# Fitting a nanobody to the strands of an Sm domain

Exposed β-strands pose a mixed chemical problem. Their nonpolar side chains need cover, their free backbone groups need hydrogen-bond partners, and nearby charges need either water or an opposite charge. Here a nanobody (VHH) meets such a surface on an Sm domain-containing protein from Candida tenuis. Structures and outcomes alike are computed, with each effect drawn from a comparison of modelled interfaces and none measured.

Target sequence: MAEVATNPSVDVTGKQEEVTISTVLPLEIIDKSIGKVVTVLLTTDKEFTGKLVGFDDFVNVVLEDVTETDSEGNTDGPVKIMLLNGGQIAMISSTED

Starting nanobody: QVQLQESGGGLVQAGGSLRLSCAASGNTISNYFVGWYRQAPGKEREFVAGIYGSTTFYADSVKGRFTISRDNAKNTVYLQMNSLKPEDTAVYYCAAVRQNSRNDYWGQGTQVTVSS

The predicted pose of the binder on its target:
Amino acid sequence: MAEVATNPSVDVTGKQEEVTISTVLPLEIIDKSIGKVVTVLLTTDKEFTGKLVGFDDFVNVVLEDVTETDSEGNTDGPVKIMLLNGGQIAMISSTED
Amino acid sequence: QVQLQESGGGLVQAGGSLRLSCAASGNTISNYFVGWYRQAPGKEREFVAGIYGSTTFYADSVKGRFTISRDNAKNTVYLQMNSLKPEDTAVYYCAAVRQNSRNDYWGQGTQVTVSS
């Protein structure tokens, strides 16, 4: 993920937020992935690939049409909907170009 | 273990409103993600709206027109659909899933038909 210090410089519909520290940027990057296929790596080395429906402030993540890949490369699914616990997420990456 | 029953569908003219209900039994769903999906004839199922805790999610096609809400005392999730359009015509399904579970639960669906 890229870290960028930003100031508001906006032609945005009436809302400006001042962002001075990079900790906000990871959530903004995840927000930009809503509607796209992502891969979520858990701390147990299981991976879940599916379309990102949304996430909450604790980075609990809702995915749809999900394929699970275990640490040995075995795949399982698809599962129509999954909710993944943010406390167990090690990484989220986009698989769409 | 969780059974979901949708209700509130029907025939409505364009511009009208309907409120769908998704009543759960067998277990409380207050800590579940609950979502509404729809499928029109000949089309793939698509996400409409969802709720988890206090966070709500909407497909772009329904933002500003549909509102999802939850009443935990009644173990029920609602979808208020306003400003309905013919392209909203579909079978609407309620789905629920618990955190880190591969077991998703689906209702039987309720038909919504929007006439022009």

Numbering is sequential along each chain and follows no antibody scheme. Target residues are always labelled as such, and all others belong to the binder.

At the start, F33 in CDR1 covers target V62, I81 and L83, while CDR2 lies against target G54, F55, D56 and N60. CDR3 hydrogen-bonds to the stretch from target K80 to N85 and reaches target E68 and D76. Each round edits the working design, the best one so far.

## CDR3 and the CDR2 rim

Round 1 makes A95P+S101T in CDR3, where A95 grazes target I81 and S101 grazes target M82. The pair is predicted to be harmless but brings no gain, so it is not kept. P95 rests more fully on target I81, and T101 remains marginal. Framework R45 also loses its close approach to the like-charged target K80, without net benefit.

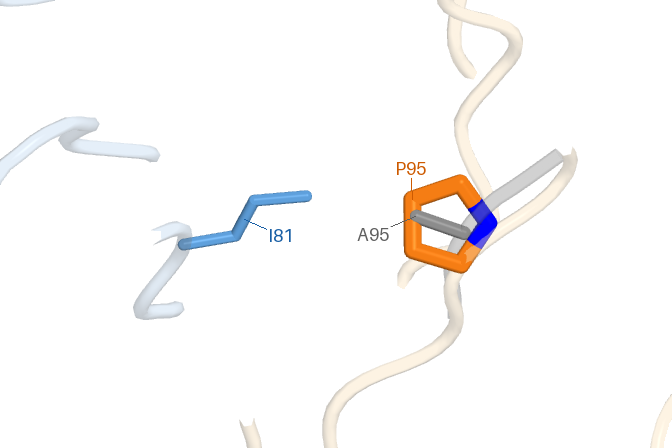
A95P beside target I81, with the old side chain gray, the new one orange and target residues blue. These views use one predicted model apiece and draw its polar contacts as dashes; the text follows the consensus of the predictions, so the two can differ.

Round 2 tries F57L+N100Q+D104G. F57 lies on target G54 and F55. N100 pairs backbone to backbone with target L83 and hydrogen-bonds to target Q88 and the N85 backbone, while D104 bonds to the backbone of target K80 and I81. The set is predicted to be very harmful, leaving no reliable binding geometry. Disturbing both polar anchors may be the cause, though the lost ring could also matter.

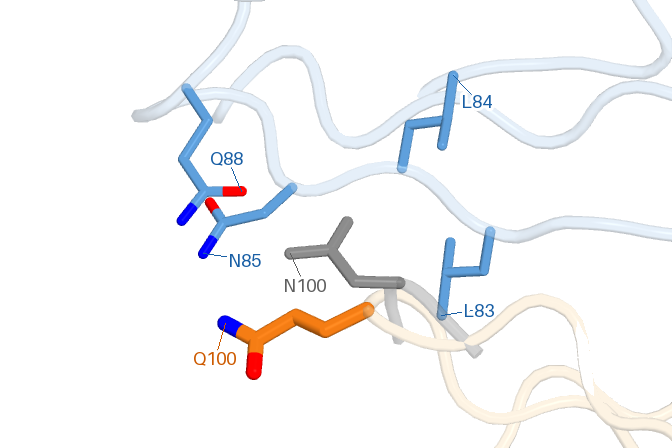
N100Q, laid onto the earlier pose, near target L83, N85 and Q88.

In round 3, T55R+Q99Y replaces a CDR2 threonine resting on target D56 and a CDR3 glutamine that hydrogen-bonds to target N60 and lies on target L83 and N85. The predicted effect is harmful, and the placement becomes uncertain. Arginine might seem a natural partner for aspartate, but both new side chains are larger and may not fit.

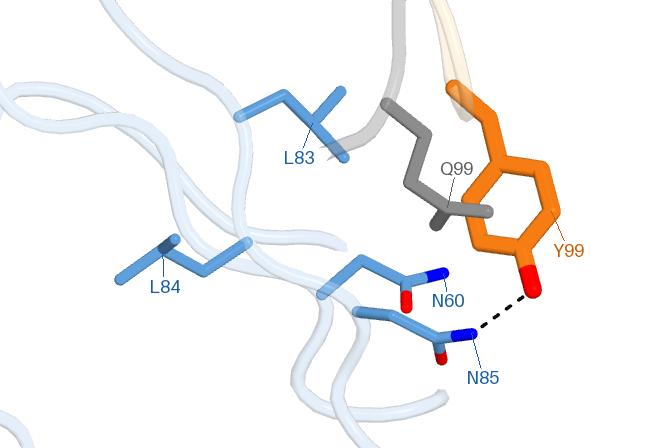
Q99Y near target N60, L83 and N85.

## Around target V62, I81 and L83

Round 4 introduces F33Y+R98N. F33 covers target V62, I81 and L83, whereas R98 in CDR3 only brushes target L83. This pair is predicted to be helpful and enters the working design. Y33 and N98 touch the same residues as their predecessors, so these contacts explain neither the gain nor which edit supplies it.

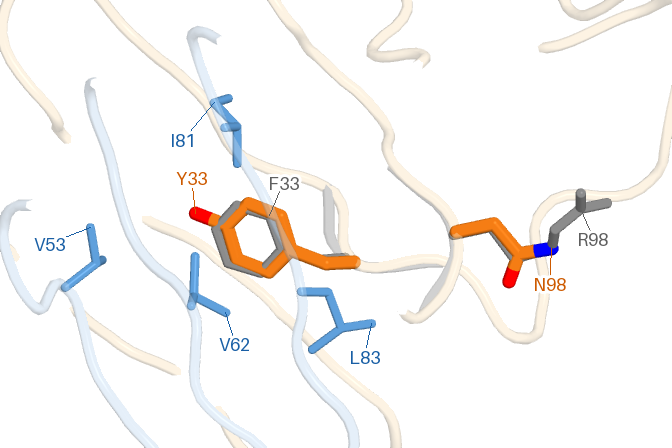
F33Y+R98N with target V53, V62, I81 and L83.

Round 5 combines Q99Y+N100L+N103A. Q99 now hydrogen-bonds to target N85, N100 holds its bonds to target L83, N85 and Q88, and N103 has no lasting partner. Together the edits are predicted to be strongly harmful, with no dependable pose. Removing neighbouring amides probably costs hydrogen bonds that tyrosine and leucine cannot reproduce.

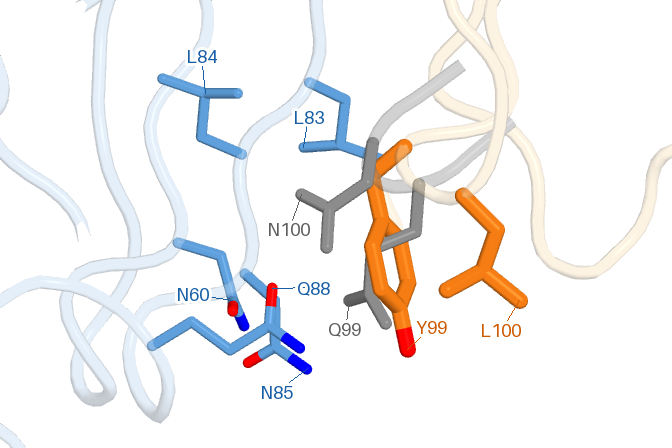
Q99Y+N100L, laid onto the earlier pose, near target N60, L83, N85 and Q88.

V97L+S101G follows in round 6. Both CDR3 residues lightly touch target I81 and M82, and V97 also reaches target L83. Despite these faint contacts, the change is predicted to be very harmful, and docking becomes uncertain. β-branched valine favours an extended backbone and glycine loosens one, so the loop's shape may suffer.

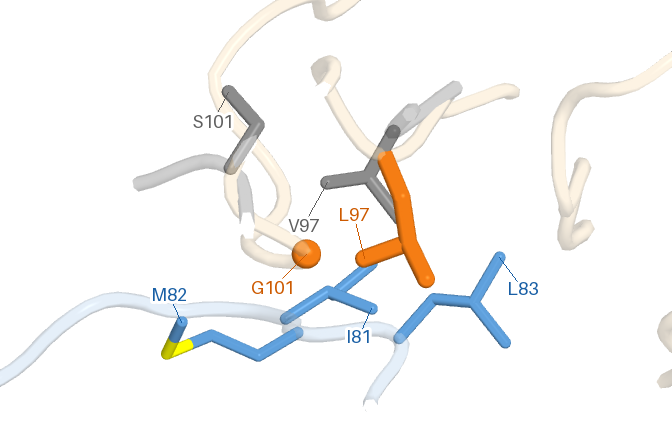
V97L+S101G, laid onto the earlier pose, beside target I81, M82 and L83.

Round 7 tests F57H+V97N+R102Y. F57 covers target G54 and F55, V97 skims target I81 to L83, and R102 forms salt bridges with target E68 and D76. The prediction is that the trio is highly harmful. No clear pose remains, plausibly because tyrosine cannot balance the acidic pair and asparagine brings polarity to a nonpolar patch.

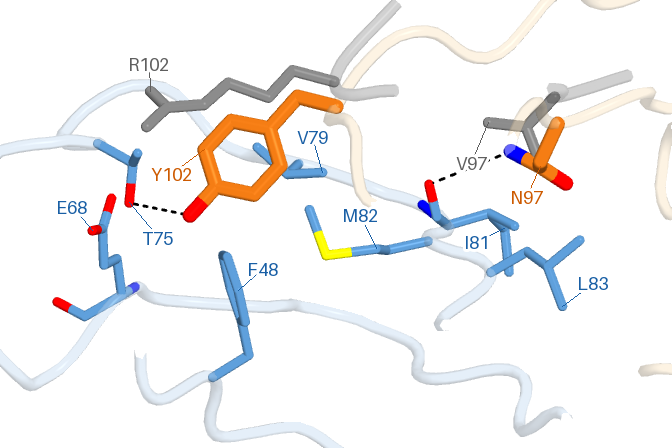
R102Y+V97N near target E68, V79, I81, M82 and L83.

In round 8, V97S+N98F+D104L alters two residues at the fringe of target L83 and the aspartate that bonds to the target I81 backbone. This too is predicted to be very harmful, with the binder's position unresolved. Leucine has no side-chain hydrogen bond to offer, and serine supplies less nonpolar surface than valine. Either could contribute.

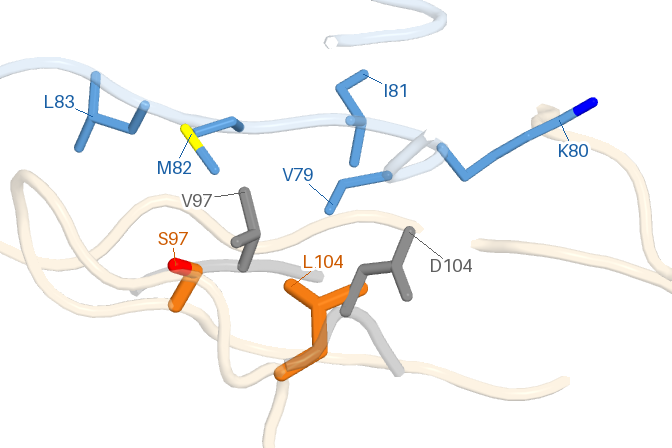
D104L+V97S along target V79 to L83.

Round 9 makes F57M+V97T+N103A, changing the ring on target G54 and F55, the valine skimming target I81 to L83, and an asparagine with no steady contact. Mild as they look, the edits are predicted to be severely harmful and yield no trustworthy pose. Threonine keeps valine's branching, so branching alone does not rescue this set. Flexible methionine may also cover the target less well than a ring.

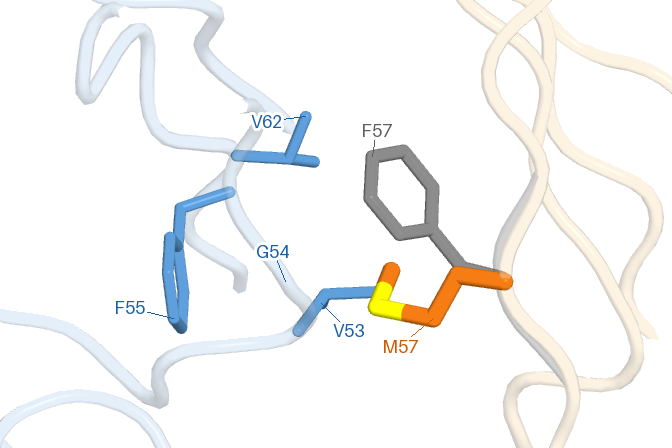
F57M, laid onto the earlier pose, beside target V53, G54, F55 and V62.

Round 10 applies Y33R+A95G to the cover over target V62, I81 and L83 and the methyl group grazing target I81. The pair is predicted to be very harmful, and no convincing complex forms. A likely reason is that it puts a charge against nonpolar side chains while removing carbon nearby.

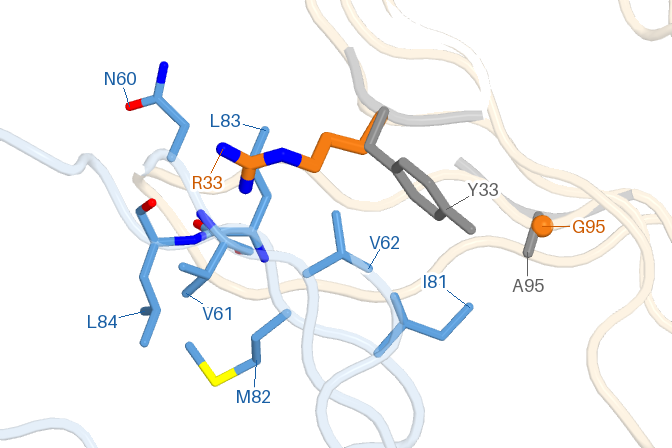
Y33R+A95G, laid onto the earlier pose, facing target V62, I81 and L83.

For round 11, Y52L+D104Y changes the CDR2 ring lying on target N60 and L83, along with the aspartate bonded to the target I81 backbone. The expected effect is strongly harmful, and the pose is unreliable. Leucine may not span the tyrosine's footprint, and a bulky ring at 104 may spoil the short polar contact.

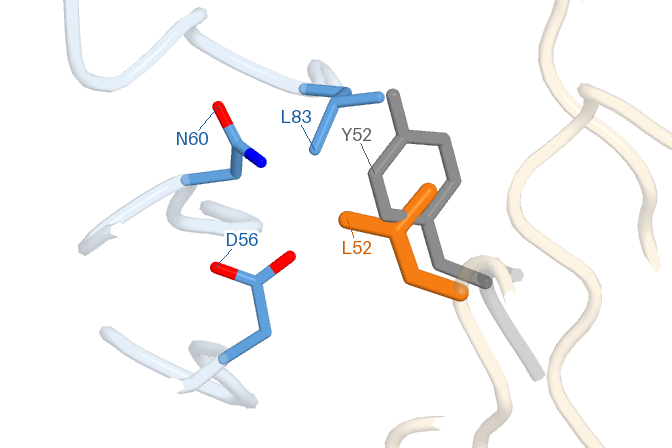
Y52L near target D56, N60 and L83.

Round 12 brings Y33D+Y52K+Q99M. All three original residues lie on target L83, and Q99 also hydrogen-bonds to target N85. The combination is predicted to be very harmful, leaving the arrangement undefined. Two charges replace rings around a leucine, which probably makes that surface costly to bury, and methionine lacks the amide.

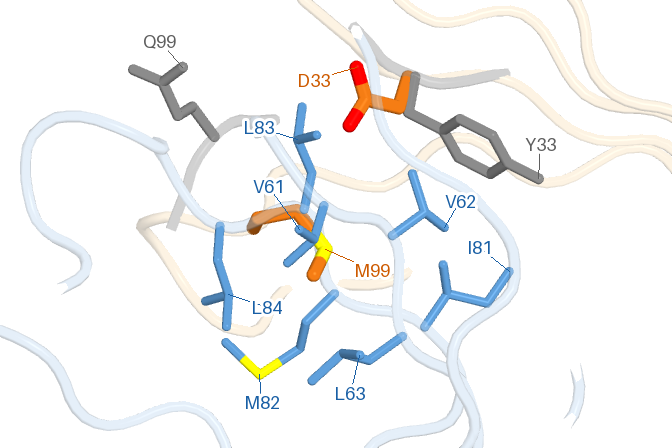
Q99M+Y33D, laid onto the earlier pose, near target V62, I81 and L83.

## The acidic pair and its surroundings

Round 13 makes N98Y+R102K, where N98 brushes target L83 and R102 bridges to target E68 and D76. The edits are predicted to be helpful, and both are carried forward. K102 keeps the salt bridges and lies against target E68, V79 and M82, while V97 settles onto target I81. Y98 still makes only glancing contact. Lysine's added packing may explain the gain, although an indirect effect of tyrosine is possible.

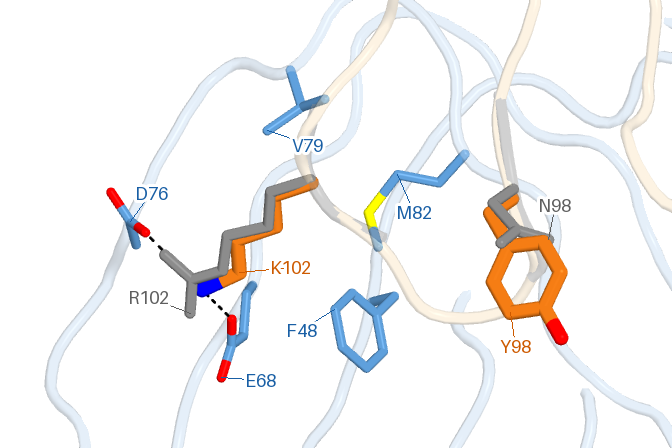
R102K+N98Y with target E68, D76, V79 and M82.

Round 14 tries F57L+S101T+K102R. F57 covers target G54 and F55, S101 grazes target M82, and K102 joins its salt bridges with nonpolar packing. The set is predicted to be very harmful. L57 reaches only target G54, and R102 keeps the bridges but loses target M82. T101 stays peripheral and was tolerated in round 1, so suspicion falls on the other two edits.

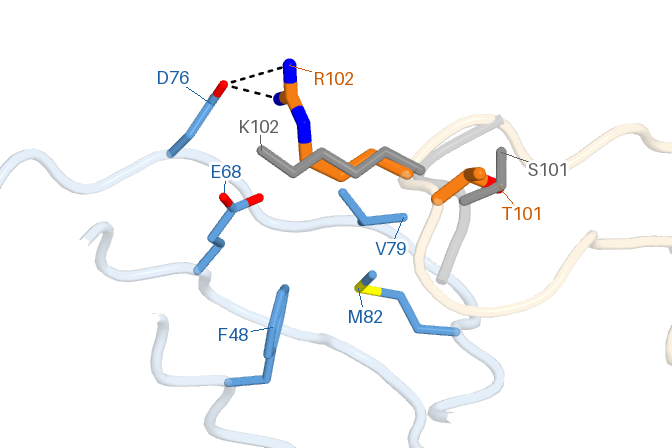
K102R+S101T near target E68, D76, V79 and M82.

Round 15 pairs N100T+K102R, changing the asparagine bonded to target L83, N85 and Q88 and the lysine at the acidic pair. The outcome is predicted to be harmful. T100 preserves the hydrogen bonds, and R102 the salt bridges, but packing on target E68, V79 and M82 disappears. This supports a preference for lysine without proving it, since threonine could carry its own cost.

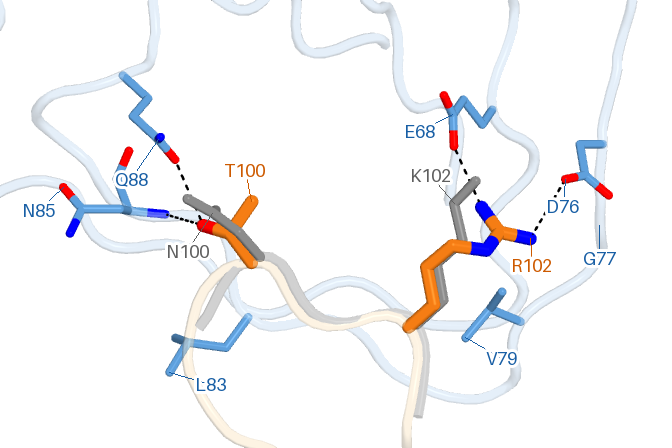
K102R+N100T with target E68, D76, V79, L83, N85 and Q88.

## Target I81 and its neighbours

Round 16 introduces Y33L+F57H+A95F. Y33 covers target V62, I81 and L83, F57 lies on target G54 and F55, and A95 grazes target I81. The trio is predicted to be helpful and becomes the working design. L33 retains target V62 and L83, F95 takes over target I81, and H57 adds target V62 to the old ring's contacts. Framework Y37 gains hydrogen bonds to target E64 and the K80 backbone, and also leans on target K80. V97 and W106 ease off target I81, and R45 no longer sits close to the target K80 charge. Shrinking one side chain while enlarging another may improve the fit, but no edit earns the credit alone.

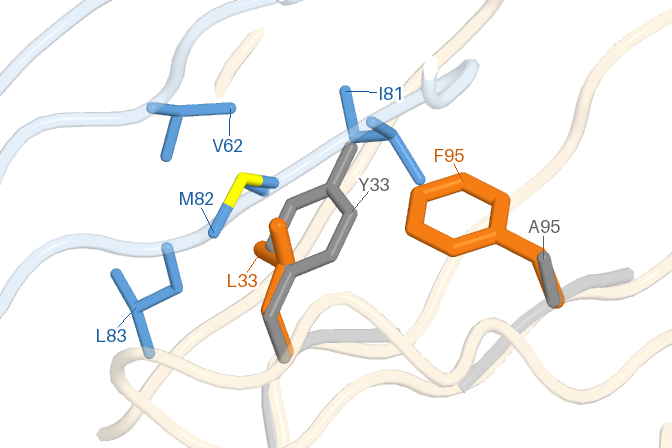
Y33L+A95F, with the old binder laid onto the new pose, against target V62, I81, M82 and L83.

In round 17, V97E+S101T+D104S changes light contacts with target I81, M82 and L83, plus the aspartate that rests on target I81 and bonds to its backbone. The edits are predicted to be highly harmful, and no secure pose emerges. Glutamate probably suits these nonpolar neighbours poorly, and serine may be too short to replace aspartate.

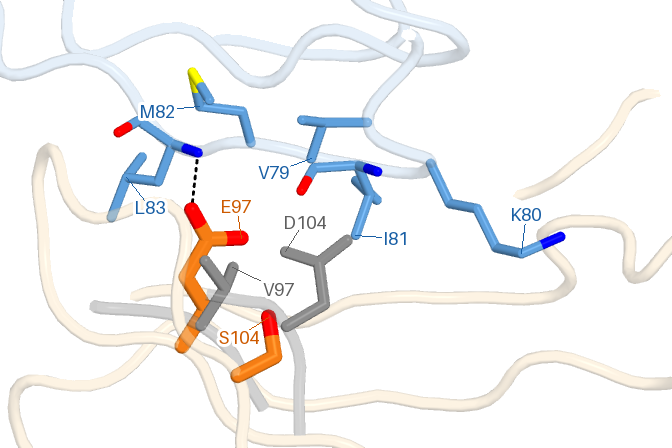
V97E+D104S along target V79 to L83.

Round 18 tests F95E+S101D+K102N. F95 covers target I81, S101 grazes target M82, and K102 bridges to target E68 and D76. The modelled effect is very harmful, with no settled placement. Adding two acids and removing a base likely creates repulsion near the acidic pair, while target I81 loses its covering ring.

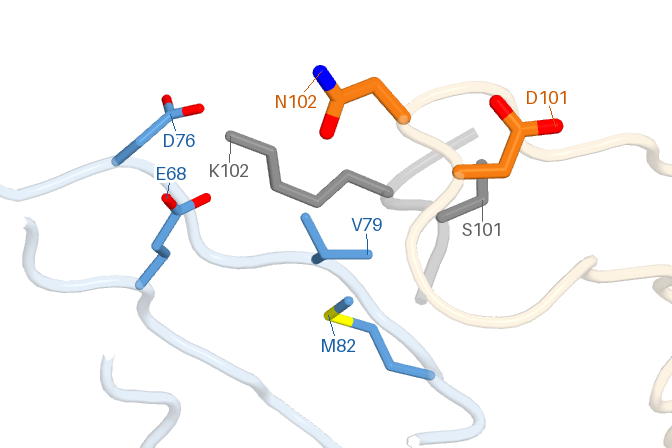
K102N+S101D, laid onto the earlier pose, near target E68, D76, V79 and M82.

## The resulting interface

The best design is the one from round 16, which differs from the start by F33L+F57H+A95F+R98Y+R102K. It is predicted to be a large improvement, and its interface is modelled with confidence.

Final nanobody: QVQLQESGGGLVQAGGSLRLSCAASGNTISNYLVGWYRQAPGKEREFVAGIYGSTTHYADSVKGRFTISRDNAKNTVYLQMNSLKPEDTAVYYCFAVYQNSKNDYWGQGTQVTVSS

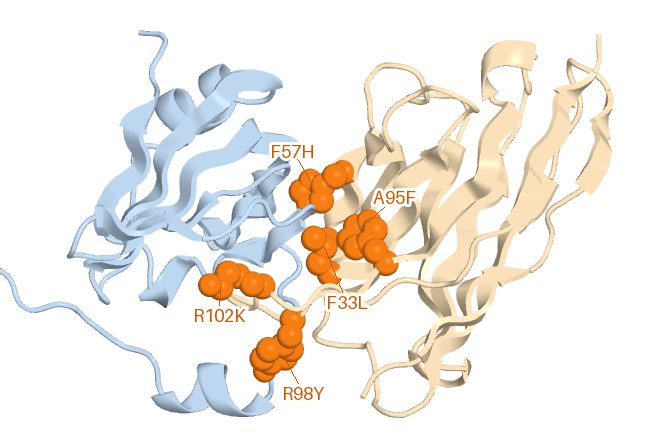
The whole final complex, with the target pale blue, the binder pale orange and side chains that differ from the start as orange spheres.

## What this target wants

The predictions favor uncharged cover over target V62, I81 and L83, shared among L33, Y52 and F95, with framework Y37 and F47 helping at target I81. Position 33 accepts an aromatic ring or, alongside F95, leucine. At 57, phenylalanine or histidine spans target G54 and F55, whereas every set containing leucine or methionine there fares badly.

They also favor short or moderate polar side chains along the target backbone: D104 at target I81, N100 at target L83 and N85, and Q99 at target N85. Position 102 calls for a positive charge facing target E68 and D76, preferably lysine, which also packs against target V79 and M82.

The changes to avoid are charges on the nonpolar patch, loss of the base at 102, and bulky or nonpolar replacements for the polar anchors. V97 is best retained despite its light contacts, as every set replacing it is predicted to be very harmful. Because all edits come in groups, these preferences are inferences, strongest where several rounds agree.